The target is the serine phosphatase RsbU of Turneriella parva, a regulator of a sigma subunit, or possibly one domain of that protein. Its binding site is mostly helical and mixes nonpolar side chains with charged ones.

Target sequence: MCRVRKEFRAEKAAIPQVHDFVRSTLEANGVQGVSRDDLVLACDEAATNIVEHGFTGKSGMTNGDPHFILALNCRQNRVTATFFDSGAKFDPRTAALPDFRKNLAGERRGGYGVYMIRRLVDKIVYSARRRLNITRLVKEVSG

Starting minibinder, 81 residues: MVVRARYTVRYDSDLPIVFARLNLMGKPAPLYRNPVELDGTTATTVIEVPEEEARRREWTLTARALFEDGSVEGKRYKIRQ

Predicted complex (target, then binder):
């Protein structure tokens, strides 16, 4: 059982920090195997979306201090990872299978990683208010 | 100091891989997503591991591949360094 949260700056260095936070939290709470690995990977992609697409002004920081919060809730057979960010609205539930012809040159369209999230978790809940995105990733874990 | 290790994962599929994510679990992942080289049904990555830890641990390599039809397949490997 766990109920923890952590704040991250919305920068490239945060992505491995998210990875470690999710992995170590799940391990400490007895979540292992494919379910842990899937959720860790899904959180990696979700954090990447926030860092790379959520805030403009990539060559310089925006006037704010962009950050996001990740909350983990571990229950008997379920883990929920919830991202709170103030970036651009982005509903991962609407990501379609990317058009591979348009992506052959390595151009990233935000499709592959987001589509992968949808395949790695069991449910996604998304809501947006004014300047707050709330993205909840739900993974069932086997006992 | 880091040691660079190269890992290749092959999938038993009739369809080529269009995207893949490979991670080495057990110690902090690399600072950013590992670049993944795709060749048909294989995915290769280079992962950097701190030298002092490279020889001490059993690691798990997790690999997820997305194929042209939208299917996703996963594999897990235990790695001795």
């Amino acid at each position: 059982m766990c109920r923890v949260r952590k704040e991250f700056r919305a920068e490239k260095a945060a992505i491995p920090q998210v990875h470690d936070f999710v992995r170590s939290t799940l391990e400490a709470n007895g979540v292992q195997g494919v379910s842990r690995d899937d959720l860790v990977l899904a959180c990696d992609e979700a954090a990447t979306n926030i860092v790379e697409h959520g805030f403009t002004g990539k060559s310089g920081m925006t006037n704010g201090d962009p950050h996001f919060i990740l909350a983990l809730n571990c229950r008997q057979n379920r883990v929920t990872a919830t991202f709170f960010d103030s970036g651009a609205k982005f509903d991962p539930r609407t990501a379609a299978l990317p058009d591979f012809r348009k992506n052959l040159a390595g151009e990233r369209r935000g499709g592959y990683g987001v589509y992968m999230i949808r395949r790695l978790v069991d449910k996604i809940v998304y809501s947006a208010r004014r300047r707050l995105n709330i993205t909840r990733l739900v993974k069932e874990v086997s006992g | 100091m880091v040691v660079r290790a190269r890992y290749t994962v092959r999938y038993d599929s009739d369809l080529p891989i269009v995207f893949a994510r490979l991670n080495l679990m057990g110690k902090p992942a690399p600072l950013y997503r590992n670049p993944v080289e795709l060749d048909g049904t294989t995915a290769t990555t280079v992962i950097e591991v701190p030298e002092e830890e490279a020889r001490r641990r059993e690691w798990t390599l997790t690999a997820r591949a997305l194929f042209e039809d939208g299917s996703v397949e996963g594999k897990r490997y235990k790695i001795r360094q």

The binder lays three strands and neighboring loops against target helices that include P16 and H19, the stretch from D37 to E45, and that from Y112 to L120. Nothing here is measured in a laboratory: structures are computed, and each outcome is judged from the predicted interface. Every variant edits the baseline, meaning the best binder so far, and only improvements are carried forward.

The first variant is G70I/V72W, in strand 6. Binder G70 makes a backbone hydrogen bond to target Y115, and V72 rests on target M116 and R119. In silico, the pair should lower affinity for the target. No reliable pose emerges. The added bulk may crowd this strand, though neither edit can be blamed alone.

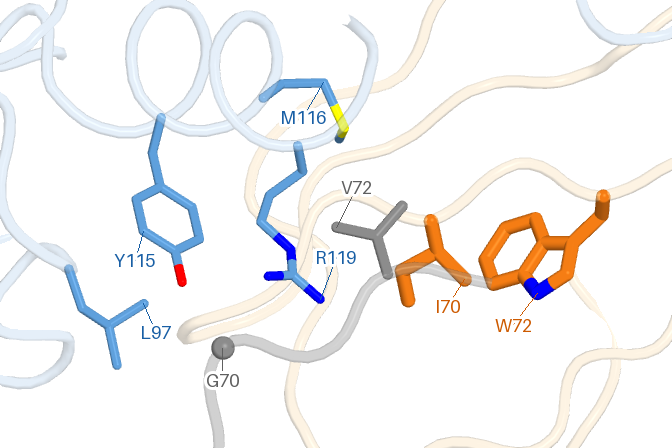
G70I/V72W laid onto the earlier pose, with old side chains gray, new ones orange, and target L97, Y115, M116 and R119 blue. Throughout, dashed lines are the polar contacts of just the one model drawn; some don't hold up in repeat predictions, and the text doesn't count them.

E68V/D69W removes two acids from a binder loop, where E68 lies against target F100 and D69 grazes target L97. It seems from the model that this variant binds less strongly than the baseline. Its placement is uncertain, so contacts offer no explanation, but an exposed turn may favor polar residues.

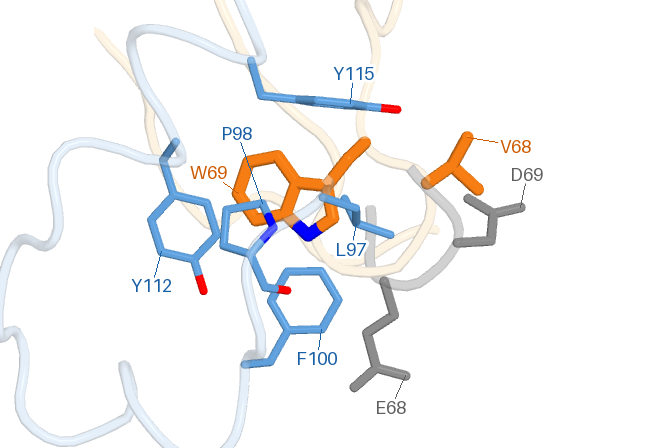
E68V/D69W laid onto the earlier pose, with target L97, P98, F100, Y112 and Y115.

F19R replaces a strand 2 ring that sits against target Y112, G113 and M116. The binder with F19R is a weaker predicted hit than the baseline, and it cannot be placed with confidence. A charged side chain probably suits this largely nonpolar patch poorly, since burying it means stripping away water.

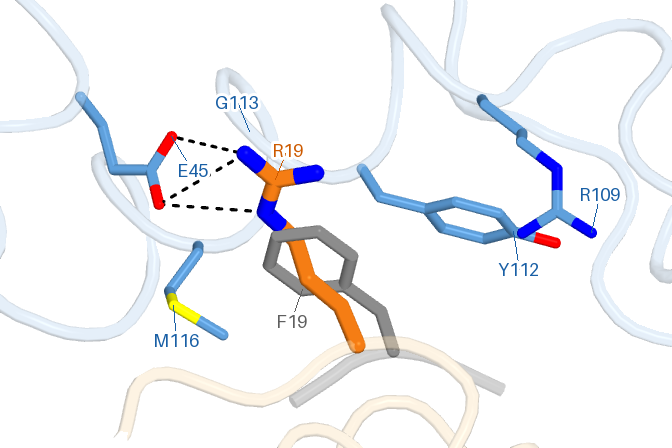
F19R with target E45, R109, Y112, G113 and M116.

M25A shortens a strand 2 side chain that touches target H19 and V40. The computed expectation is that binding stays about the same. The pose shifts, A25 meets target P16, and contacts are traded elsewhere, with binder R64 pairing with target E45 instead of D38. The rearrangement may offset the lost packing. The baseline keeps M25.

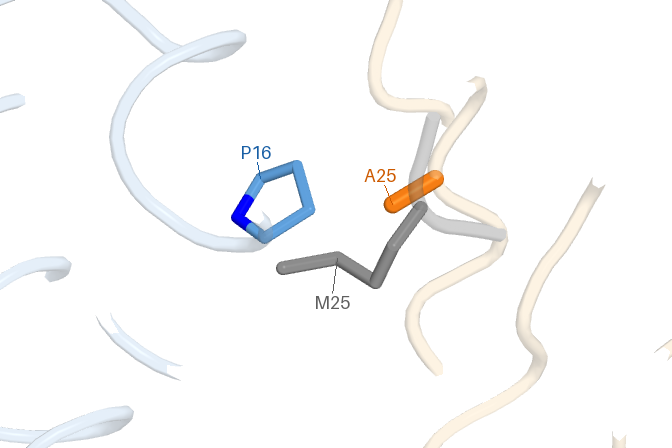
M25A with target P16, the old binder laid onto the new pose.

F67D puts an acid in strand 5, where the phenylalanine only brushes target F100. Against the target, this variant is predicted to perform worse than the baseline, and it has no dependable pose. With so little direct contact at stake, the ring may matter mainly to the binder's own fold.

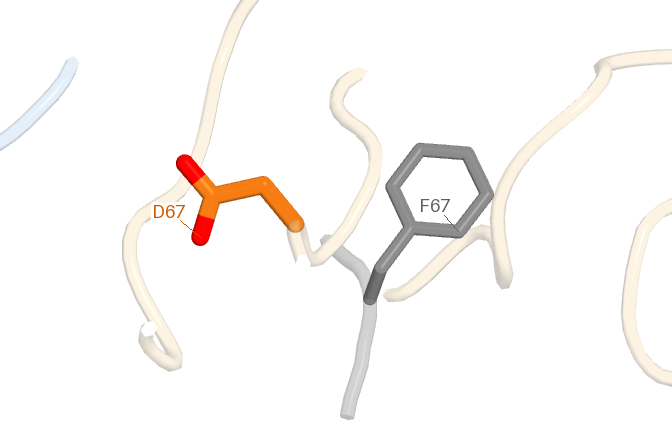
F67D laid onto the earlier pose, with no target residue near enough to draw.

N34T changes a loop residue that has no lasting contact with the target. In silico, N34T should raise affinity greatly, and it enters the baseline. T34 makes no lasting contact either, but the pose shifts. Binder R21, M25 and L31 gain packing against target E45, P16 and I15, respectively, and binder R76 escapes the like charge of target R36. Binder V18 loses target Y112, and binder R64 its salt bridge to target D38. The benefit appears indirect, perhaps arising from the shape of the loop.

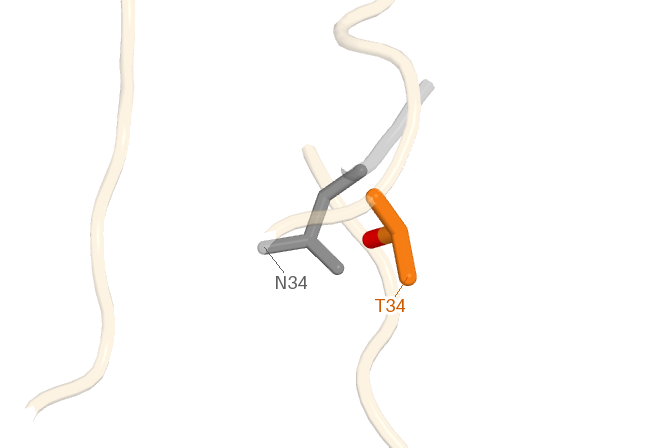
N34T, the old binder laid onto the new pose, with no target residue near enough to draw.

N23R adds a positive charge at a strand 2 position with no steady target partner. It seems from the prediction that the variant binds far less strongly than the baseline. Yet R23 forms a salt bridge with target D44 and a hydrogen bond to target T48. These contacts do not explain the loss, though confining and desolvating an arginine may cost more than they repay.

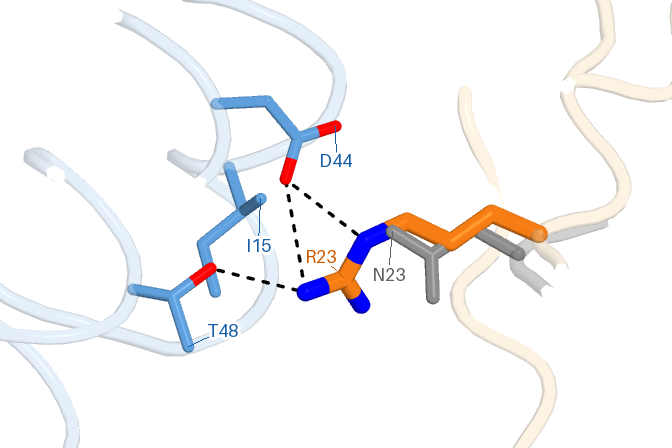
N23R with target I15, D44 and T48.

R76K exchanges basic residues in strand 6. In the current pose, the arginine hydrogen bonds to target H19 and leans on target R23 despite their like charges. The binder with R76K is a far weaker predicted hit than the baseline. K76 remains near target R23 but loses the bond and the packing, while binder V72 loses target L120. Lysine apparently keeps the repulsion without the contacts that compensate for it.

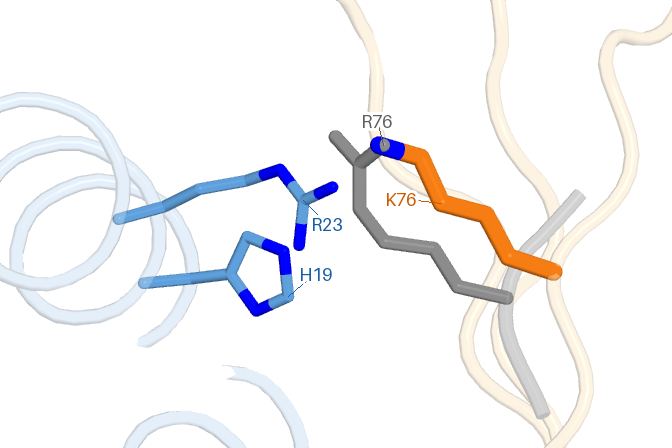
R76K with target H19 and R23.

L31F/R33H alters a loop in which L31 nestles against target K12, I15 and P16, and R33 forms a salt bridge with target E52. The computed expectation is that the pair weakens binding greatly. F31 merely skims target P16, and H33 holds no steady contact. The rigid ring may fit poorly, and histidine is shorter than arginine and mostly neutral, so either edit could be responsible.

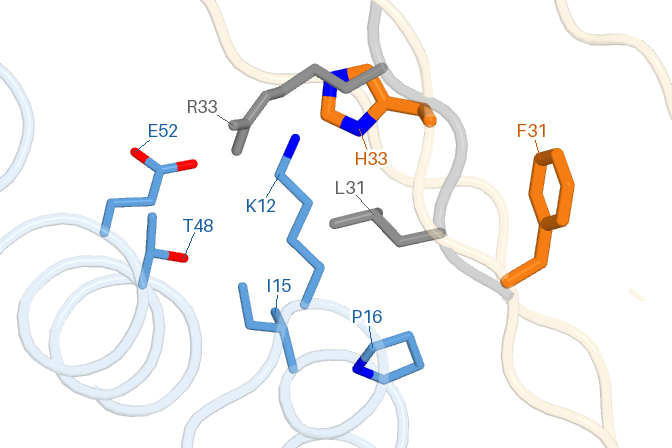
L31F/R33H with target K12, I15, P16, T48 and E52.

G26L adds a side chain at the end of strand 2, where glycine lightly touches target P16. Against the target, the variant is predicted to perform far worse than the baseline. L26 finds no stable partner. The contacts reveal little, but glycine may allow a backbone shape that leucine resists.

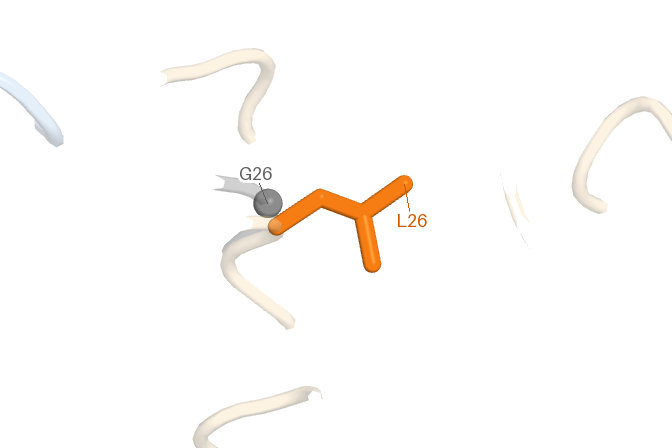
G26L, with no target residue near enough to draw.

R76I makes a nonpolar residue of the arginine that lies beside target H19 and R23. In silico, R76I should raise affinity, and it joins N34T in the baseline. I76 packs against target H19, D37, V40 and L41. Binder T62 also gains contact with target L41, and binder G70 a backbone hydrogen bond to target Y115. The likely advantage is broader packing without charge repulsion.

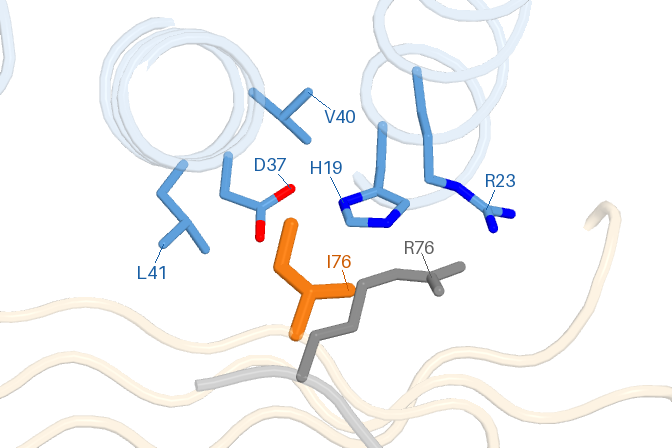
R76I with target H19, R23, D37, V40 and L41.

R64L/S71Q spans strands 5 and 6. Binder R64 touches target L41 and M116, hydrogen bonds to the L41 backbone and pairs with target E45, while S71 scarcely reaches target R119. It seems from the model that this variant binds more strongly than the baseline, so both edits are kept. L64 lies against target E45, M116 and L120, and Q71 hydrogen bonds to target R119. Nonpolar packing, the longer reach of glutamine, or both may outweigh the lost salt bridge.

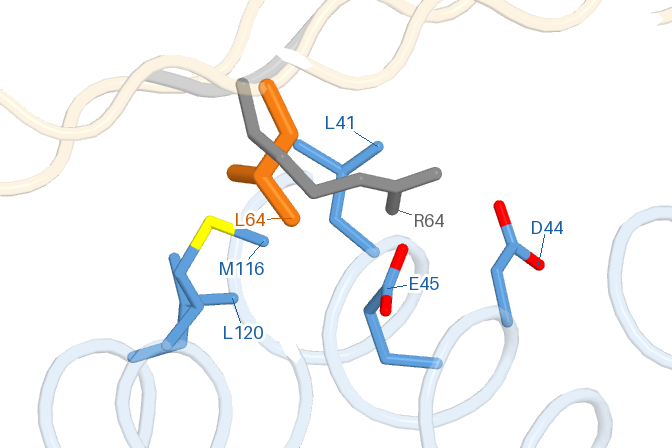
R64L with target L41, D44, E45, M116 and L120.

G74V enlarges a strand 6 residue that just reaches target L41. The binder with G74V is a far weaker predicted hit than the baseline. V74 contacts target D37 and L41, but the pose moves. Binder K27 loses its packing with target D20, and binder L31 loses target K12 and I15, although binder P30 and Y32 pick up contacts nearby. Valine may act as a wedge where the surfaces need to lie close.

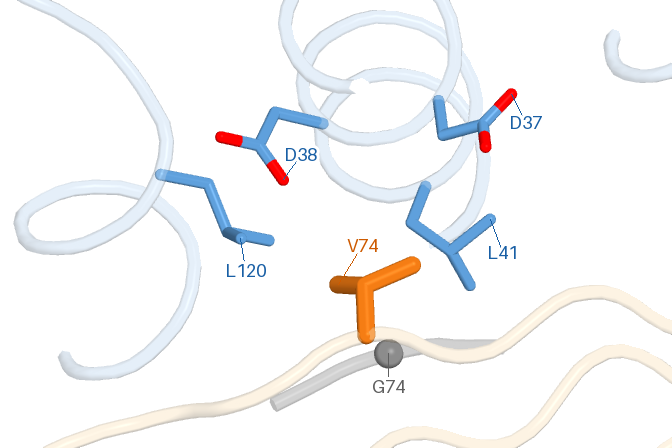
G74V with target D37, D38, L41 and L120.

L64R/I76A restores arginine where leucine meets target E45, M116 and L120, and trims the isoleucine covering target H19, D37, V40 and L41. The computed expectation is that binding weakens greatly. R64 forms salt bridges with target D44 and E45 and still touches M116, but A76 has no steady contact. The new ion pairs apparently cannot replace the lost packing, though each edit's share is unknown.

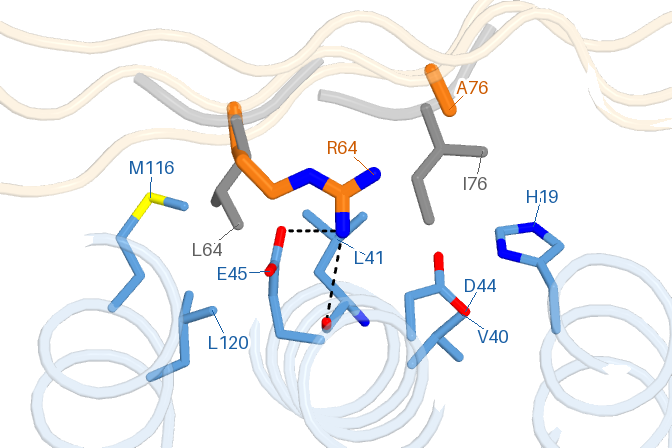
L64R/I76A with target H19, V40, L41, D44, E45, M116 and L120.

M25L replaces the strand 2 methionine, which now rests on target P16 and H19. Against the target, the variant is predicted to perform on par with the baseline, and M25 stays. L25 touches the same two residues. Together with the earlier alanine result, this suggests a tolerant position.

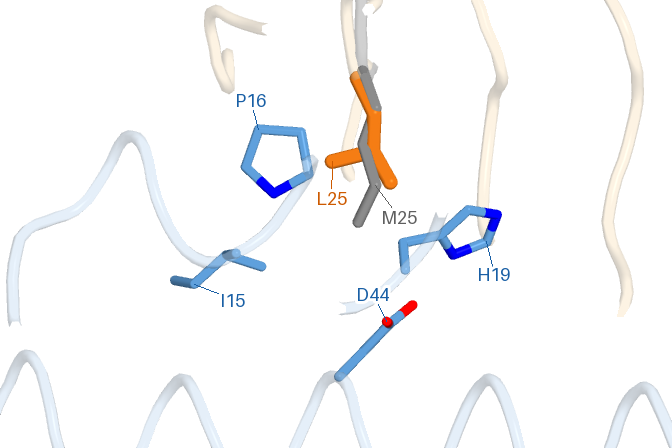
M25L with target I15, P16, H19 and D44.

R33K/G74A changes the loop arginine paired with target E52 and the strand 6 glycine at the edge of target L41. In silico, these edits should lower affinity. K33 keeps the salt bridge and A74 packs against target L41, so no missing contact accounts for the decline. Crowding at position 74 would agree with the valine result, but the lysine may also contribute.

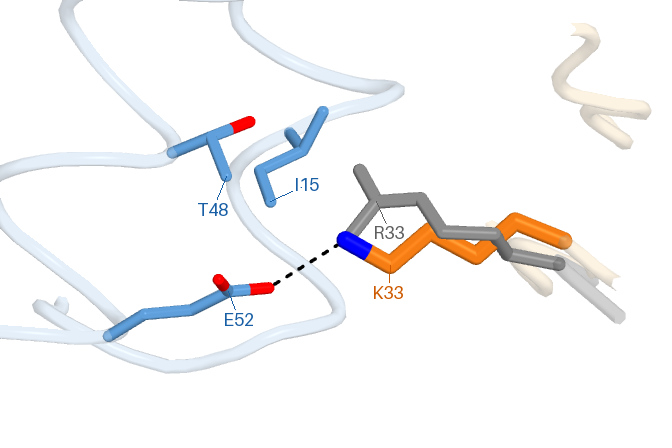
R33K with target I15, T48 and E52.

L31I moves the branch point of the loop side chain that covers target K12, I15 and P16. It seems from the model that this variant binds about as strongly as the baseline, which keeps L31. I31 retains the same partners, probably because it matches leucine in size and nonpolar character.

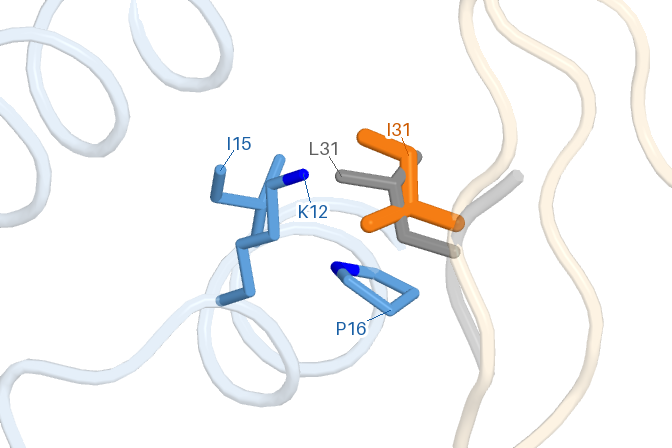
L31I with target K12, I15 and P16.

L31S offers the same target patch a small polar side chain in place of leucine. The binder with L31S is a weaker predicted hit than the baseline. S31 makes no lasting contact, and binder K27 loses its packing with target D20. Binder Y32 moves onto target K12 and I15, and binder R33 adds packing with target E52, but these apparently do not make up for the leucine.

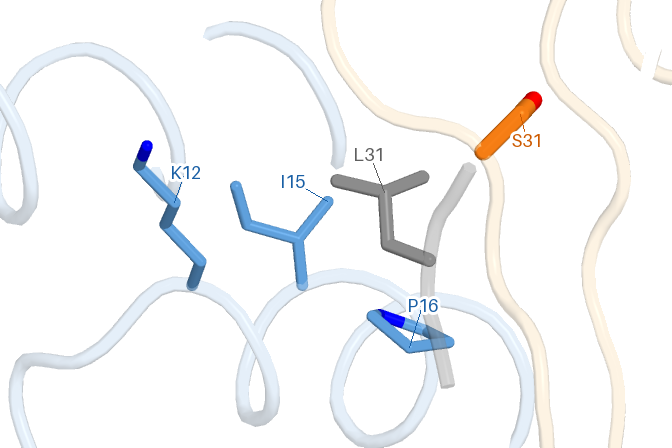
L31S with target K12, I15 and P16.

T62I changes a strand 5 threonine that sits against target L41. The computed expectation is that T62I weakens binding greatly. No trustworthy pose is found, so the cause remains open. Isoleucine may be too large here, or the threonine hydroxyl may be needed.

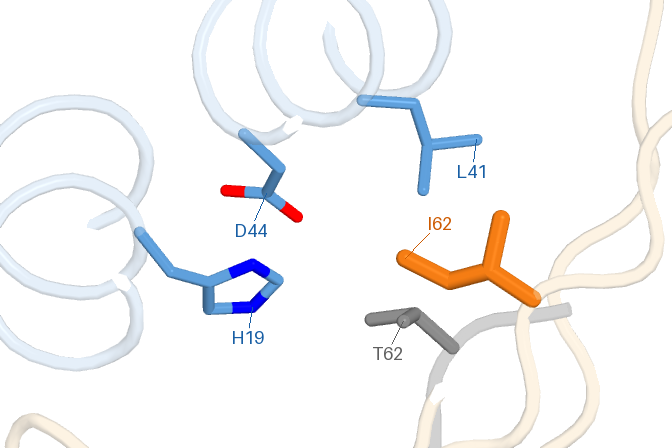
T62I laid onto the earlier pose, with target H19, L41 and D44.

The best design overall carries N34T/R64L/S71Q/R76I. It is predicted to bind far better than the starting design, and its interface is modelled with confidence.

Final sequence: MVVRARYTVRYDSDLPIVFARLNLMGKPAPLYRTPVELDGTTATTVIEVPEEEARRREWTLTALALFEDGQVEGKIYKIRQ

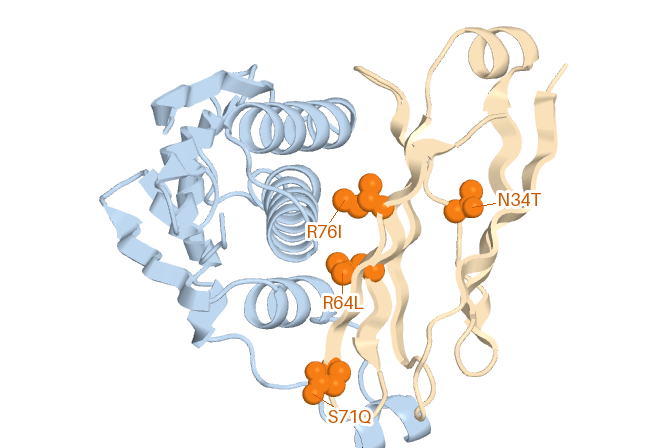
The final complex, with the target pale blue, the binder pale orange, and side chains that differ from the start as orange spheres.

The predictions favor a binder with a largely nonpolar face. Binder V18, F19, L64, L66 and V72 together cover target F100, Y112, Y115, M116 and L120, with an aromatic ring preferred to arginine at position 19. Isoleucine at binder position 76 suits the surface around target H19, V40 and L41, and leucine or isoleucine at position 31 suits target K12, I15 and P16. Position 25 is more forgiving.

Polar contacts complete the favored interface. Binder R21, K27 and R33 pair with target E45, D20 and E52, respectively, the backbone of binder G70 bonds to target Y115 and R119, and binder Q71, introduced together with L64, also reaches R119. Threonine is favored at position 34 despite having no steady target contact.

The predictions also favor keeping binder G26, G74, T62 and F67. They argue against arginine at 23, lysine at 76, serine at 31, and the bulky nonpolar pairs tried at 68 and 69 or at 70 and 72. On this target, an added contact appears useful only when the rest of the interface can accommodate it.